# Substitutions in an antibody Fv against a PaaI family thioesterase

The target is a PaaI family thioesterase from a Dehalococcoidales bacterium.

Target sequence (residues unprefixed): MPTSKENKEQQISLLTDKIKTEPITSFLQSEILEISEGYSRVSLVMRPEFQNFHGIVFGGIIMSLADQAFGSASNSMAYPSVASNLNVYFIASAKVGDTLTAEGRVIKSGRKAGFTEVTVVNQDNKLVARATGVTIPTKQGE

Starting Fv (heavy chain H:, light chain L:, each numbered sequentially): VH: EVQLVESGGGVVQPGRSLRLSCAASGFTFSRNAMHWVRQAPGRGLEWVAVILFSESDKHYVDSVKGRFTISRDNSKNTLYLQMNSLRAEDTAVYFCASPKGGGVGRLQYWGQGTLVTVSS VL: DIQMTQSPSSLSASVGDRVTITCRASQSIGSRLNWYQQKPGKAPNLLIFAATILASGVPSRFSGSGSGTEFTLTISSLQPEDFAAYYCLQHSKTPFTFGQGTRLEIK

A model of the two together, with the target as the first chain:
Amino acid sequence: MPTSKENKEQQISLLTDKIKTEPITSFLQSEILEISEGYSRVSLVMRPEFQNFHGIVFGGIIMSLADQAFGSASNSMAYPSVASNLNVYFIASAKVGDTLTAEGRVIKSGRKAGFTEVTVVNQDNKLVARATGVTIPTKQGE
Amino acid sequence: EVQLVESGGGVVQPGRSLRLSCAASGFTFSRNAMHWVRQAPGRGLEWVAVILFSESDKHYVDSVKGRFTISRDNSKNTLYLQMNSLRAEDTAVYFCASPKGGGVGRLQYWGQGTLVTVSS
Amino acid sequence: DIQMTQSPSSLSASVGDRVTITCRASQSIGSRLNWYQQKPGKAPNLLIFAATILASGVPSRFSGSGSGTEFTLTISSLQPEDFAAYYCLQHSKTPFTFGQGTRLEIK
């Protein structure tokens, strides 16, 4: 029988494959760089179609990247979980050609709620956005 | 400012081993994926291997699986390629490459290459 | 494995000509395609990433288009320094794969 550590590693491996193949990952073309227990790292190239009418990257795209990191980190601790909220602070603008990287870190994983923070930086490690959010575990029949 | 410098190439007989090194500077080495790409004389480019952010997250082209091992030493900012059971078809210039904050696959920075010749 | 079929394999053209090089992927790769230029004895230089985004320092006469399975590199008015080999690279799925290359030669 696999150890408790081996079971968690298998669980995270299955989660990673699921996230890599999600339709939203295909639509955004984001890269899942790492998922480990309570942690995620996801990157996304800012394509021309991501611009708003000011010619800068639409905030919703940055939120979508942050949400991927948020969900990935949260579900690595308590699968399955759904988002209750995600609050995003936009610190700096992003431009076409930027590569943004979101890092999700679980702060607390409780039976009734999980708390996760996300930091989004550009290719120069400059802060673009920061987020915090809450997830609710959704065990069926429990 | 980004520099990638390969070393360790040479002439060897089939079945022997070589270890290539790539010294990196000008970026945060540990936060970037690292790649080997090779080019046989007069031929096109062939991607060989990548190592991501952990020692267990490595991928290879099929022709080198079981014979080549990619590794990294983040304390020395150095990428390695251990090449065992070398064959004539492994003869090539070997480049290291890095996306430097551009995800995994945007191979923006390249070394100048080191030549490996496998012949009897 | 994802196969990248690049065409033409070679092309002769004159300074000032408009040139088009095409890559076709055996399955969809979205926009995860790069274009590289390589001169003899040198490392490849990145021209285009994400199928359409011009890399820093690359002249505006270079452009990329396409998504999914069909991709095009265009040089709008050839300059003497553009005679080189050109490669596409997909990075949607490992093993990453290059097209076989296009040699662009002076006519």
């Amino acid at each position: 029988m696999p150890t408790s550590k081996e079971n968690k590693e298998q669980q995270i491996s299955l989660l990673t494959d699921k996230i890599k193949t999600e339709p939203i990952t295909s639509f955004l073309q984001s890269e899942i760089l790492e998922i480990s227990e309570g942690y995620s790292r996801v990157s996304l190239v800012m394509r021309p179609e991501f611009q708003n009418f000011h010619g800068i990257v639409f905030g919703g795209i940055i939120m979508s990247l942050a949400d991927q990191a948020f969900g990935s980190a949260s579900n690595s601790m308590a699968y399955p979980s759904v988002a209750s909220n995600l609050n995003v602070y936009f610190i700096a603008s992003a431009k076409v050609g930027d590569t943004l990287t979101a890092e999700g870190r679980v702060i607390k994983s409780g039976r009734k709620a999980g708390f996760t923070e996300v930091t989004v930086v550009n290719q120069d490690n400059k802060l673009v956005a920061r987020a915090t959010g809450v997830t609710i575990p959704t065990k069926q029949g429990e | 400012e980004v520099q990638l410098v390969e070393s360790g190439g040479g002439v060897v007989q089939p079945g022997r081993s070589l270890r290539l090194s790539c010294a990196a500077s000008g970026f945060t080495f540990s936060r970037n994926a690292m790649h080997w790409v090779r080019q046989a004389p007069g031929r096109g480019l062939e991607w060989v291997a990548v190592i991501l952010f952990s020692e267990s997250d490595k991928h290879y082209v099929d022709s080198v699986k079981g014979r080549f091992t990619i590794s990294r030493d983040n304390s020395k900012n150095t990428l390695y390629l251990q090449m065992n059971s070398l064959r004539a078809e492994d003869t090539a210039v070997y480049f290291c490459a890095s996306p430097k904050g551009g995800g995994v696959g945007r191979l923006q920075y390249w070394g100048q290459g080191t030549l490996v010749t496998v012949s009897s | 494995d994802i196969q990248m079929t690049q065409s033409p394999s070679s092309l002769s053209a004159s300074v000032g000509d408009r040139v088009t090089i095409t890559c076709r992927a055996s399955q969809s790769i979205g926009s995860r395609l790069n274009w590289y230029q390589q001169k003899p004895g040198k490392a490849p230089n990145l021209l285009i990433f994400a199928a359409t985004i011009l890399a820093s320092g690359v002249p505006s006469r270079f452009s990329g288009s396409g998504s999914g399975t069909e991709f095009t590199l265009t040089i709008s008015s050839l300059q003497p320094e553009d005679f080189a080999a050109y490669y596409c690279l997909q990075h949607s799925k490992t093993p990453f794969t290059f097209g076989q290359g296009t040699r662009l030669e002076i006519k």

All structures and binding outcomes here are computed predictions, not assay measurements.

## Round 1

Would H:Phe53→Lys/H:Gly103→Lys, in CDR-H2 and CDR-H3, hurt the binder's grip?

Result: Yes, predicted binding is far weaker. In the starting design, H:Phe53 rests against the target's Leu33 and Arg41, while H:Gly103 skims Glu31, Ser43 and Thr99. The variant cannot be placed reliably, so its contacts are unknown. Losing the ring or crowding the glycine's space could each be responsible.

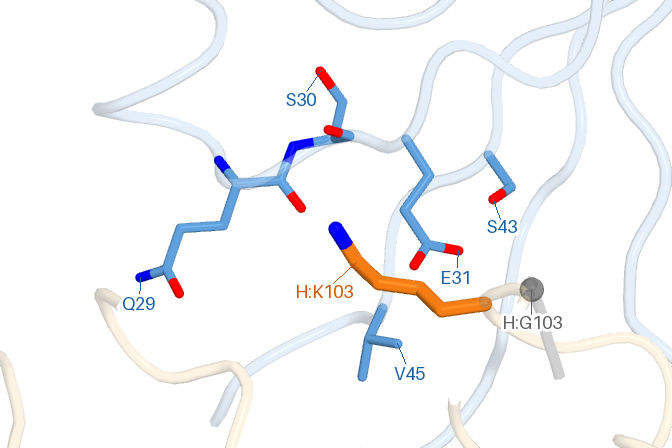
H:Gly103→Lys is overlaid on the earlier pose near Glu31, Ser43 and Val45, with the old side chain gray, the new one orange and target residues blue. Dashes in these pictures mark polar contacts in a single prediction; only those that persist from model to model count as bonds in the text.

## Round 2

Is H:Gly101→Val, in CDR-H3, an improvement over the incumbent, the best design so far?

Result: No, it is a predicted step backward. Glycine grazes Thr99 and Gln123, and valine only Thr99. H:Gly102 gains a backbone hydrogen bond to Ser43, but L:Phe49 loses its packing against Gly97. The branched residue may reshape the loop without adding useful contact.

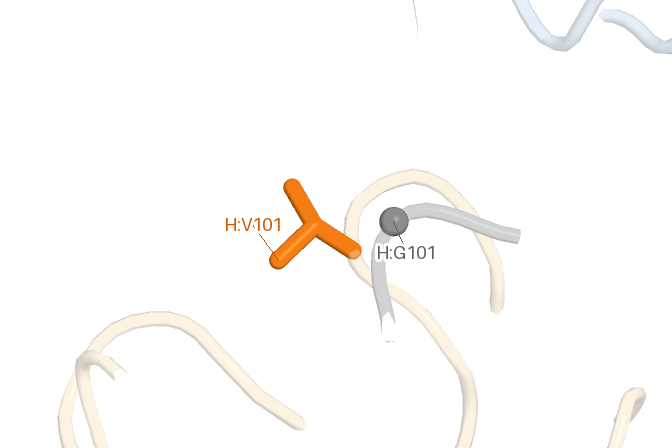
H:Gly101→Val is shown with no target residue close enough to draw.

## Round 3

Should we expect H:Val104→Ile/L:Ser31→Tyr, in CDR-H3 and CDR-L1, to boost binding?

Result: Yes, a boost is predicted, and this becomes the incumbent. Both positions keep their backbone hydrogen bonds, to Glu31 and Gln29 respectively. Where valine packs against Glu31, the longer isoleucine reaches hydrophobic Leu33, and tyrosine adds packing against Arg47. Either substitution, or both, could supply the gain.

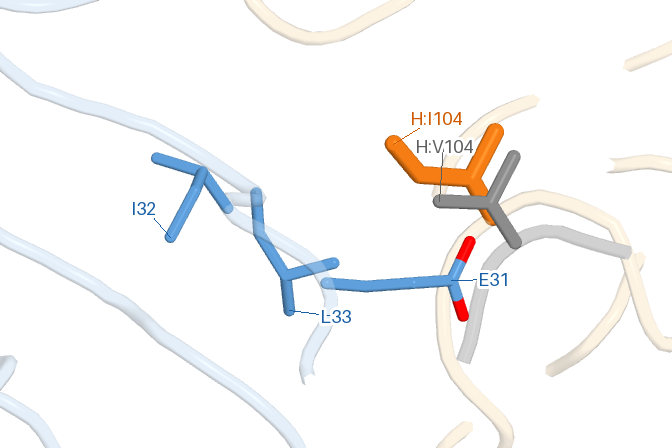
H:Val104→Ile is shown beside Glu31, Ile32 and Leu33.

## Round 4

Would the framework substitution L:Phe49→Asn loosen the binder's hold?

Result: Yes, modelled binding weakens. Phenylalanine covers Val45 and Gly97, whereas asparagine only brushes Val45. A small polar amide seems a poor cover for this nonpolar patch, even though L:Ile53 gains packing against Pro48.

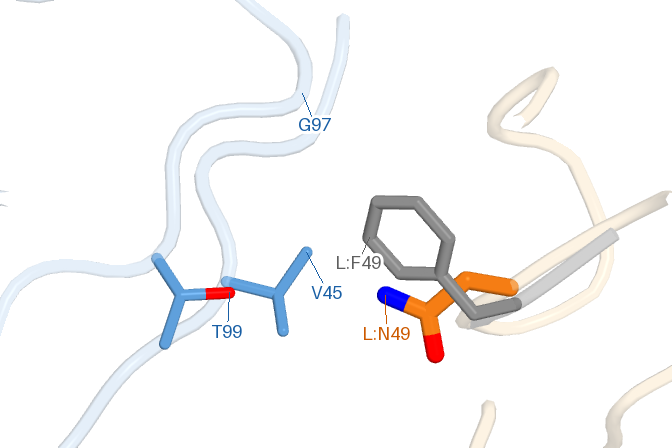
L:Phe49→Asn is shown beside Val45, Gly97 and Thr99.

## Round 5

Does L:Arg32→Asn/L:Thr52→Val, in CDR-L1 and CDR-L2, improve on the incumbent?

Result: No, predicted binding slips. Arginine packs against Gln29 and hydrogen-bonds to the Ser30 backbone; the shorter asparagine offers only a hydrogen bond to Gln29. Valine turns threonine's faint contact with Pro48 into packing, while H:Phe53 loses contact with Glu34. Lost reach at L:32 is a plausible cause, but the pair is not separated.

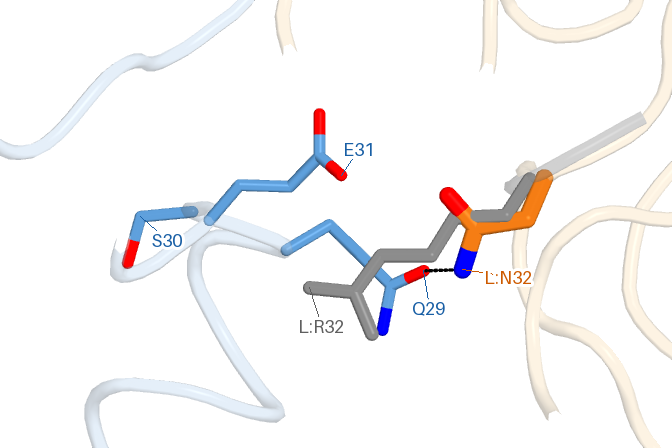
L:Arg32→Asn is shown beside Gln29, Ser30 and Glu31.

## Round 6

Is a boost likely from H:Arg106→Lys in CDR-H3?

Result: No, expect about the same binding. Arginine hydrogen-bonds to Thr99, while lysine keeps the charge but makes no lasting contact. Elsewhere, L:Ile53 gains packing against Pro48 and H:Phe53 loses it against Glu34. The Thr99 bond appears dispensable, and the incumbent stays.

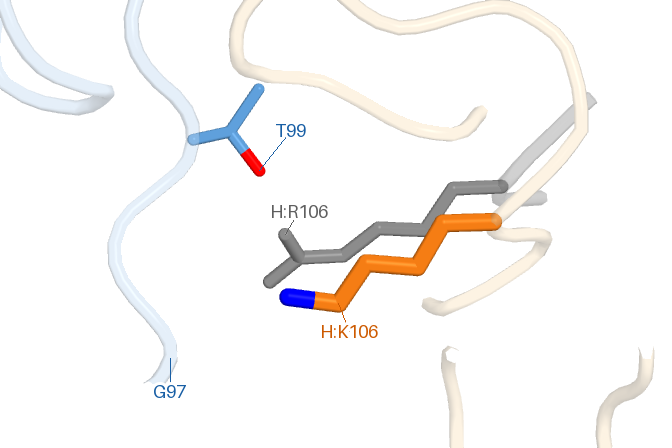
H:Arg106→Lys is shown beside Gly97 and Thr99.

## Round 7

Would H:Gly102→Asn, in CDR-H3, hurt the grip on the target?

Result: Yes, it is predicted to weaken binding. Glycine's light contacts with Glu31 and Thr99 give way to equally light ones with Leu33, Thr101 and Asn125. The amide finds no hydrogen bond on the target, and the loop may miss glycine's flexibility.

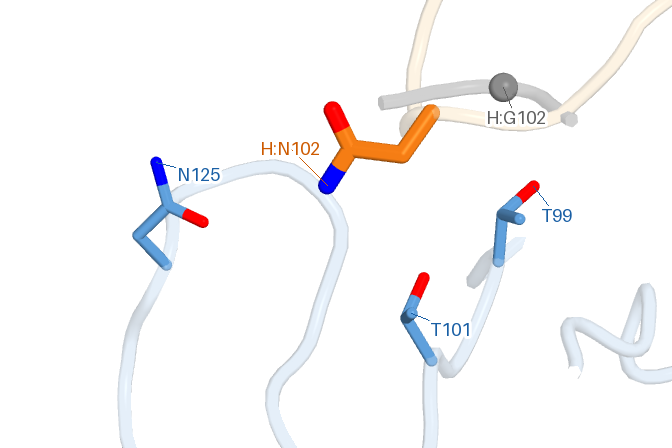
H:Gly102→Asn is shown beside Thr99, Thr101 and Asn125.

## Round 8

Is L:Arg32→Lys, in CDR-L1, an improvement over the incumbent?

Result: Yes, it is a predicted improvement and is carried forward. Like arginine, lysine packs against Gln29 and hydrogen-bonds to the Ser30 backbone. Both are long, positively charged donors suited to a backbone carbonyl, and the unchanged contacts do not explain the gain.

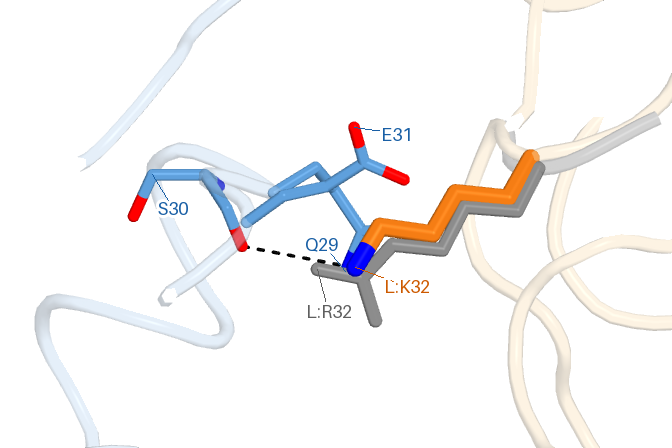
L:Arg32→Lys is shown beside Gln29, Ser30 and Glu31.

## Round 9

Should we expect H:Asp57→Thr, in CDR-H2, to strengthen binding?

Result: Yes, computed binding improves, making this the incumbent. Aspartate only grazes Leu33, and threonine has no persistent contact. Removing a negative charge near that hydrophobic residue might help, but no new contact accounts for the result.

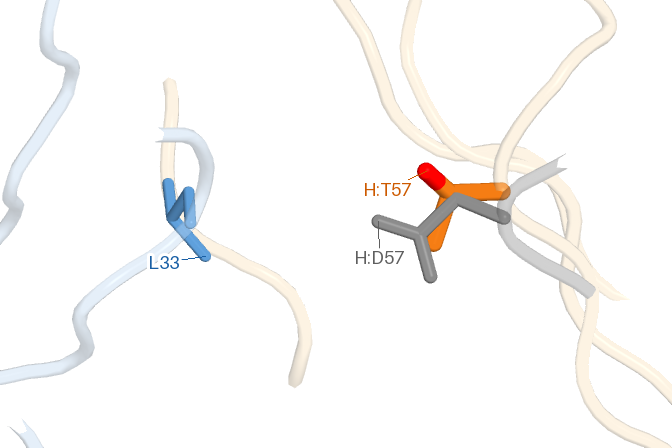
H:Asp57→Thr is shown with Leu33.

## Round 10

Would H:Phe53→Trp, in CDR-H2, cost the binder any grip?

Result: No, predicted binding holds about steady, and phenylalanine stays. Tryptophan preserves the packing against Leu33 and Arg41 and adds a hydrogen bond to Glu34, while the H:Gly102 backbone gains one to Arg41. However, the H:Ile104 backbone and L:His91 lose their bonds to Glu31, so gains and losses may cancel.

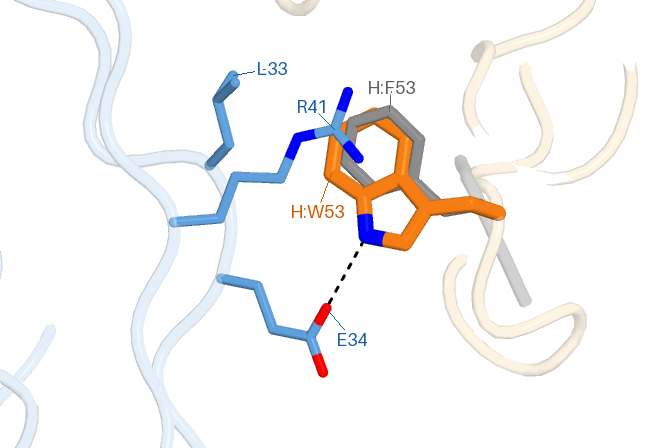
H:Phe53→Trp is shown beside Leu33, Glu34 and Arg41.

## Round 11

Does H:Gly103→Lys/H:Arg106→Leu, both in CDR-H3, beat the incumbent?

Result: No, it is a large predicted step backward. Glycine lies lightly across the strands bearing Glu31, Leu33, Ser43, Thr99 and Thr101; lysine instead packs against and hydrogen-bonds to Thr99. Leucine cannot make arginine's bonds to Thr99 and the Gly97 backbone. H:Lys100 also loses Gln123, and L:His91 its bond to Glu31. As in round 1, bulk at H:103 is suspect but not isolated.

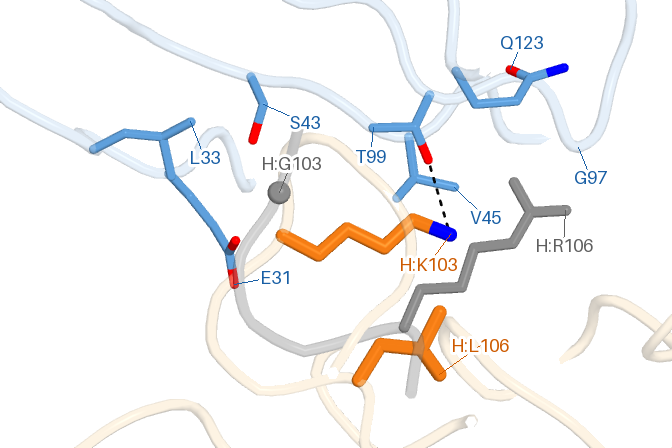
H:Gly103→Lys/H:Arg106→Leu is shown near Glu31, Ser43, Gly97 and Thr99.

## Round 12

Should we expect a boost from H:Gly103→Leu/L:Gly30→Tyr, in CDR-H3 and CDR-L1?

Result: No, expect a steep decline. Where the glycines make only glancing contact, leucine packs against Glu31, Val45 and Thr99, and tyrosine against Gln29. L:Lys32 gains a salt bridge with Glu31. Yet hydrogen bonds to the target vanish: H:Arg106 to Gly97, L:Tyr31 to Gln29 and L:Lys32 to Ser30. Either bulky newcomer may push its neighbors out of position.

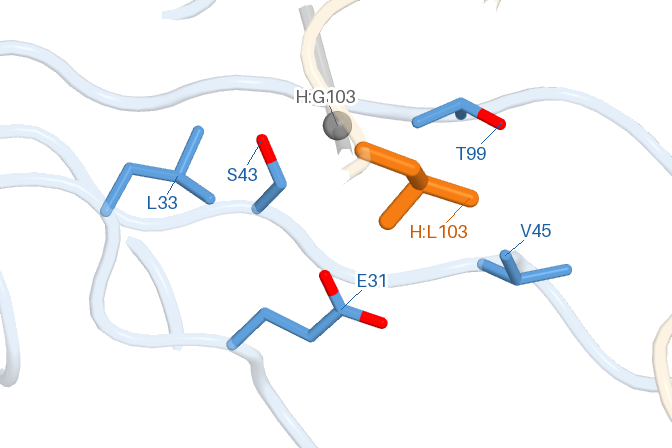
H:Gly103→Leu is shown beside Glu31, Ser43, Val45 and Thr99.

## Round 13

Would H:Ile104→Leu/L:Ile53→Ser, in CDR-H3 and CDR-L2, hurt the binder's grip?

Result: Yes, modelled binding is weaker. Leucine keeps the backbone bond to Glu31 and the Leu33 contact, but no longer packs against Glu31. L:Ile53 covers Pro48 and Gly97, whereas small, polar serine just skims Val45 and Gly97. Both positions give up packing, so either could contribute.

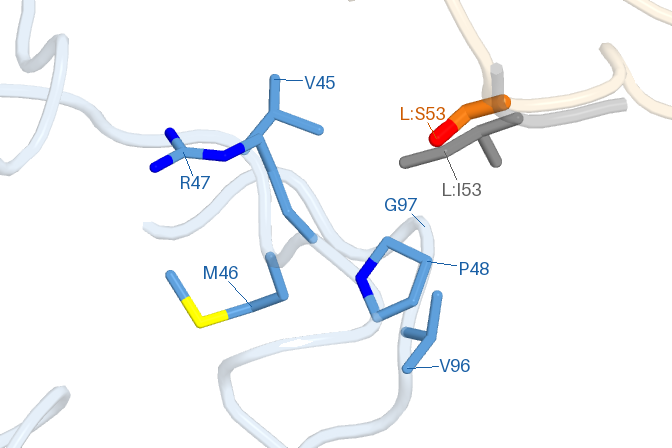
L:Ile53→Ser is shown beside Val45, Pro48 and Gly97.

## Round 14

Is H:Ile104→Leu alone an improvement over the incumbent?

Result: No, it is predicted to be on par, and isoleucine stays. Both isomers pack against Glu31 and Leu33 and keep the backbone bond to Glu31. This points to L:Ile53→Ser as the likely source of the loss in round 13.

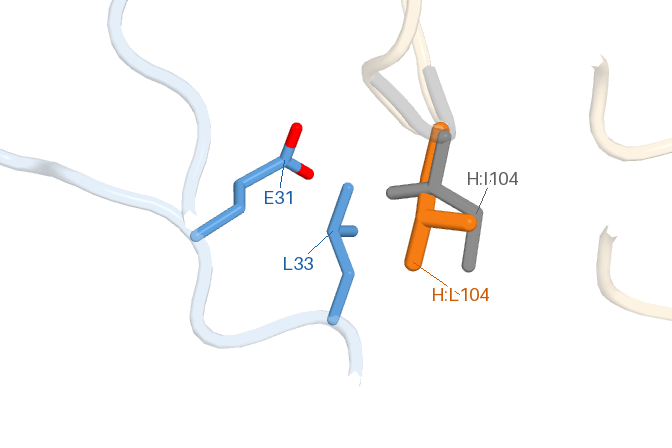
H:Ile104→Leu is shown beside Glu31 and Leu33.

## The final design and what the target wants

The best design comes from round 9 and carries H:Asp57→Thr/H:Val104→Ile/L:Ser31→Tyr/L:Arg32→Lys. It is predicted to bind far better than the start, with a confidently modelled interface.

Final sequence: VH: EVQLVESGGGVVQPGRSLRLSCAASGFTFSRNAMHWVRQAPGRGLEWVAVILFSESTKHYVDSVKGRFTISRDNSKNTLYLQMNSLRAEDTAVYFCASPKGGGIGRLQYWGQGTLVTVSS VL: DIQMTQSPSSLSASVGDRVTITCRASQSIGYKLNWYQQKPGKAPNLLIFAATILASGVPSRFSGSGSGTEFTLTISSLQPEDFAAYYCLQHSKTPFTFGQGTRLEIK

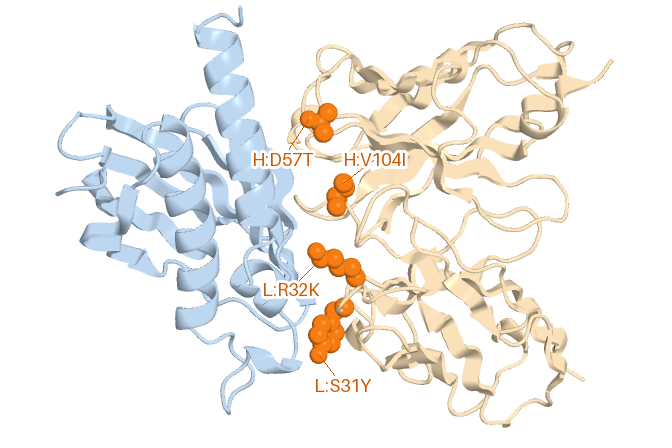
The final complex shows the target in pale blue, the binder in pale orange and the substituted side chains as orange spheres.

The predictions favor nonpolar cover on two patches. Around the target's Leu33, that means an aromatic ring at H:53 and isoleucine or leucine at H:104. Over Val45, Pro48 and Gly97, it means hydrophobic side chains at L:49 and probably L:53, where small polar residues fare worse.

Along Gln29 to Glu31, the favored design hydrogen-bonds through L:His91, lysine at L:32, and the backbones of H:Ile104 and L:Tyr31, whose ring also meets Arg47. The salt bridge from H:Arg31 to Glu103 persists, though its importance is untested. H:106 accepts arginine or lysine, and H:57 does better with threonine than aspartate.

Finally, the predictions favor keeping the glycines at H:101 to H:103. Replacing either of the first two weakens modelled binding, and every variant enlarging H:103 fares far worse, though always alongside another substitution. Avoid adding bulk that gains contact at the expense of existing hydrogen bonds.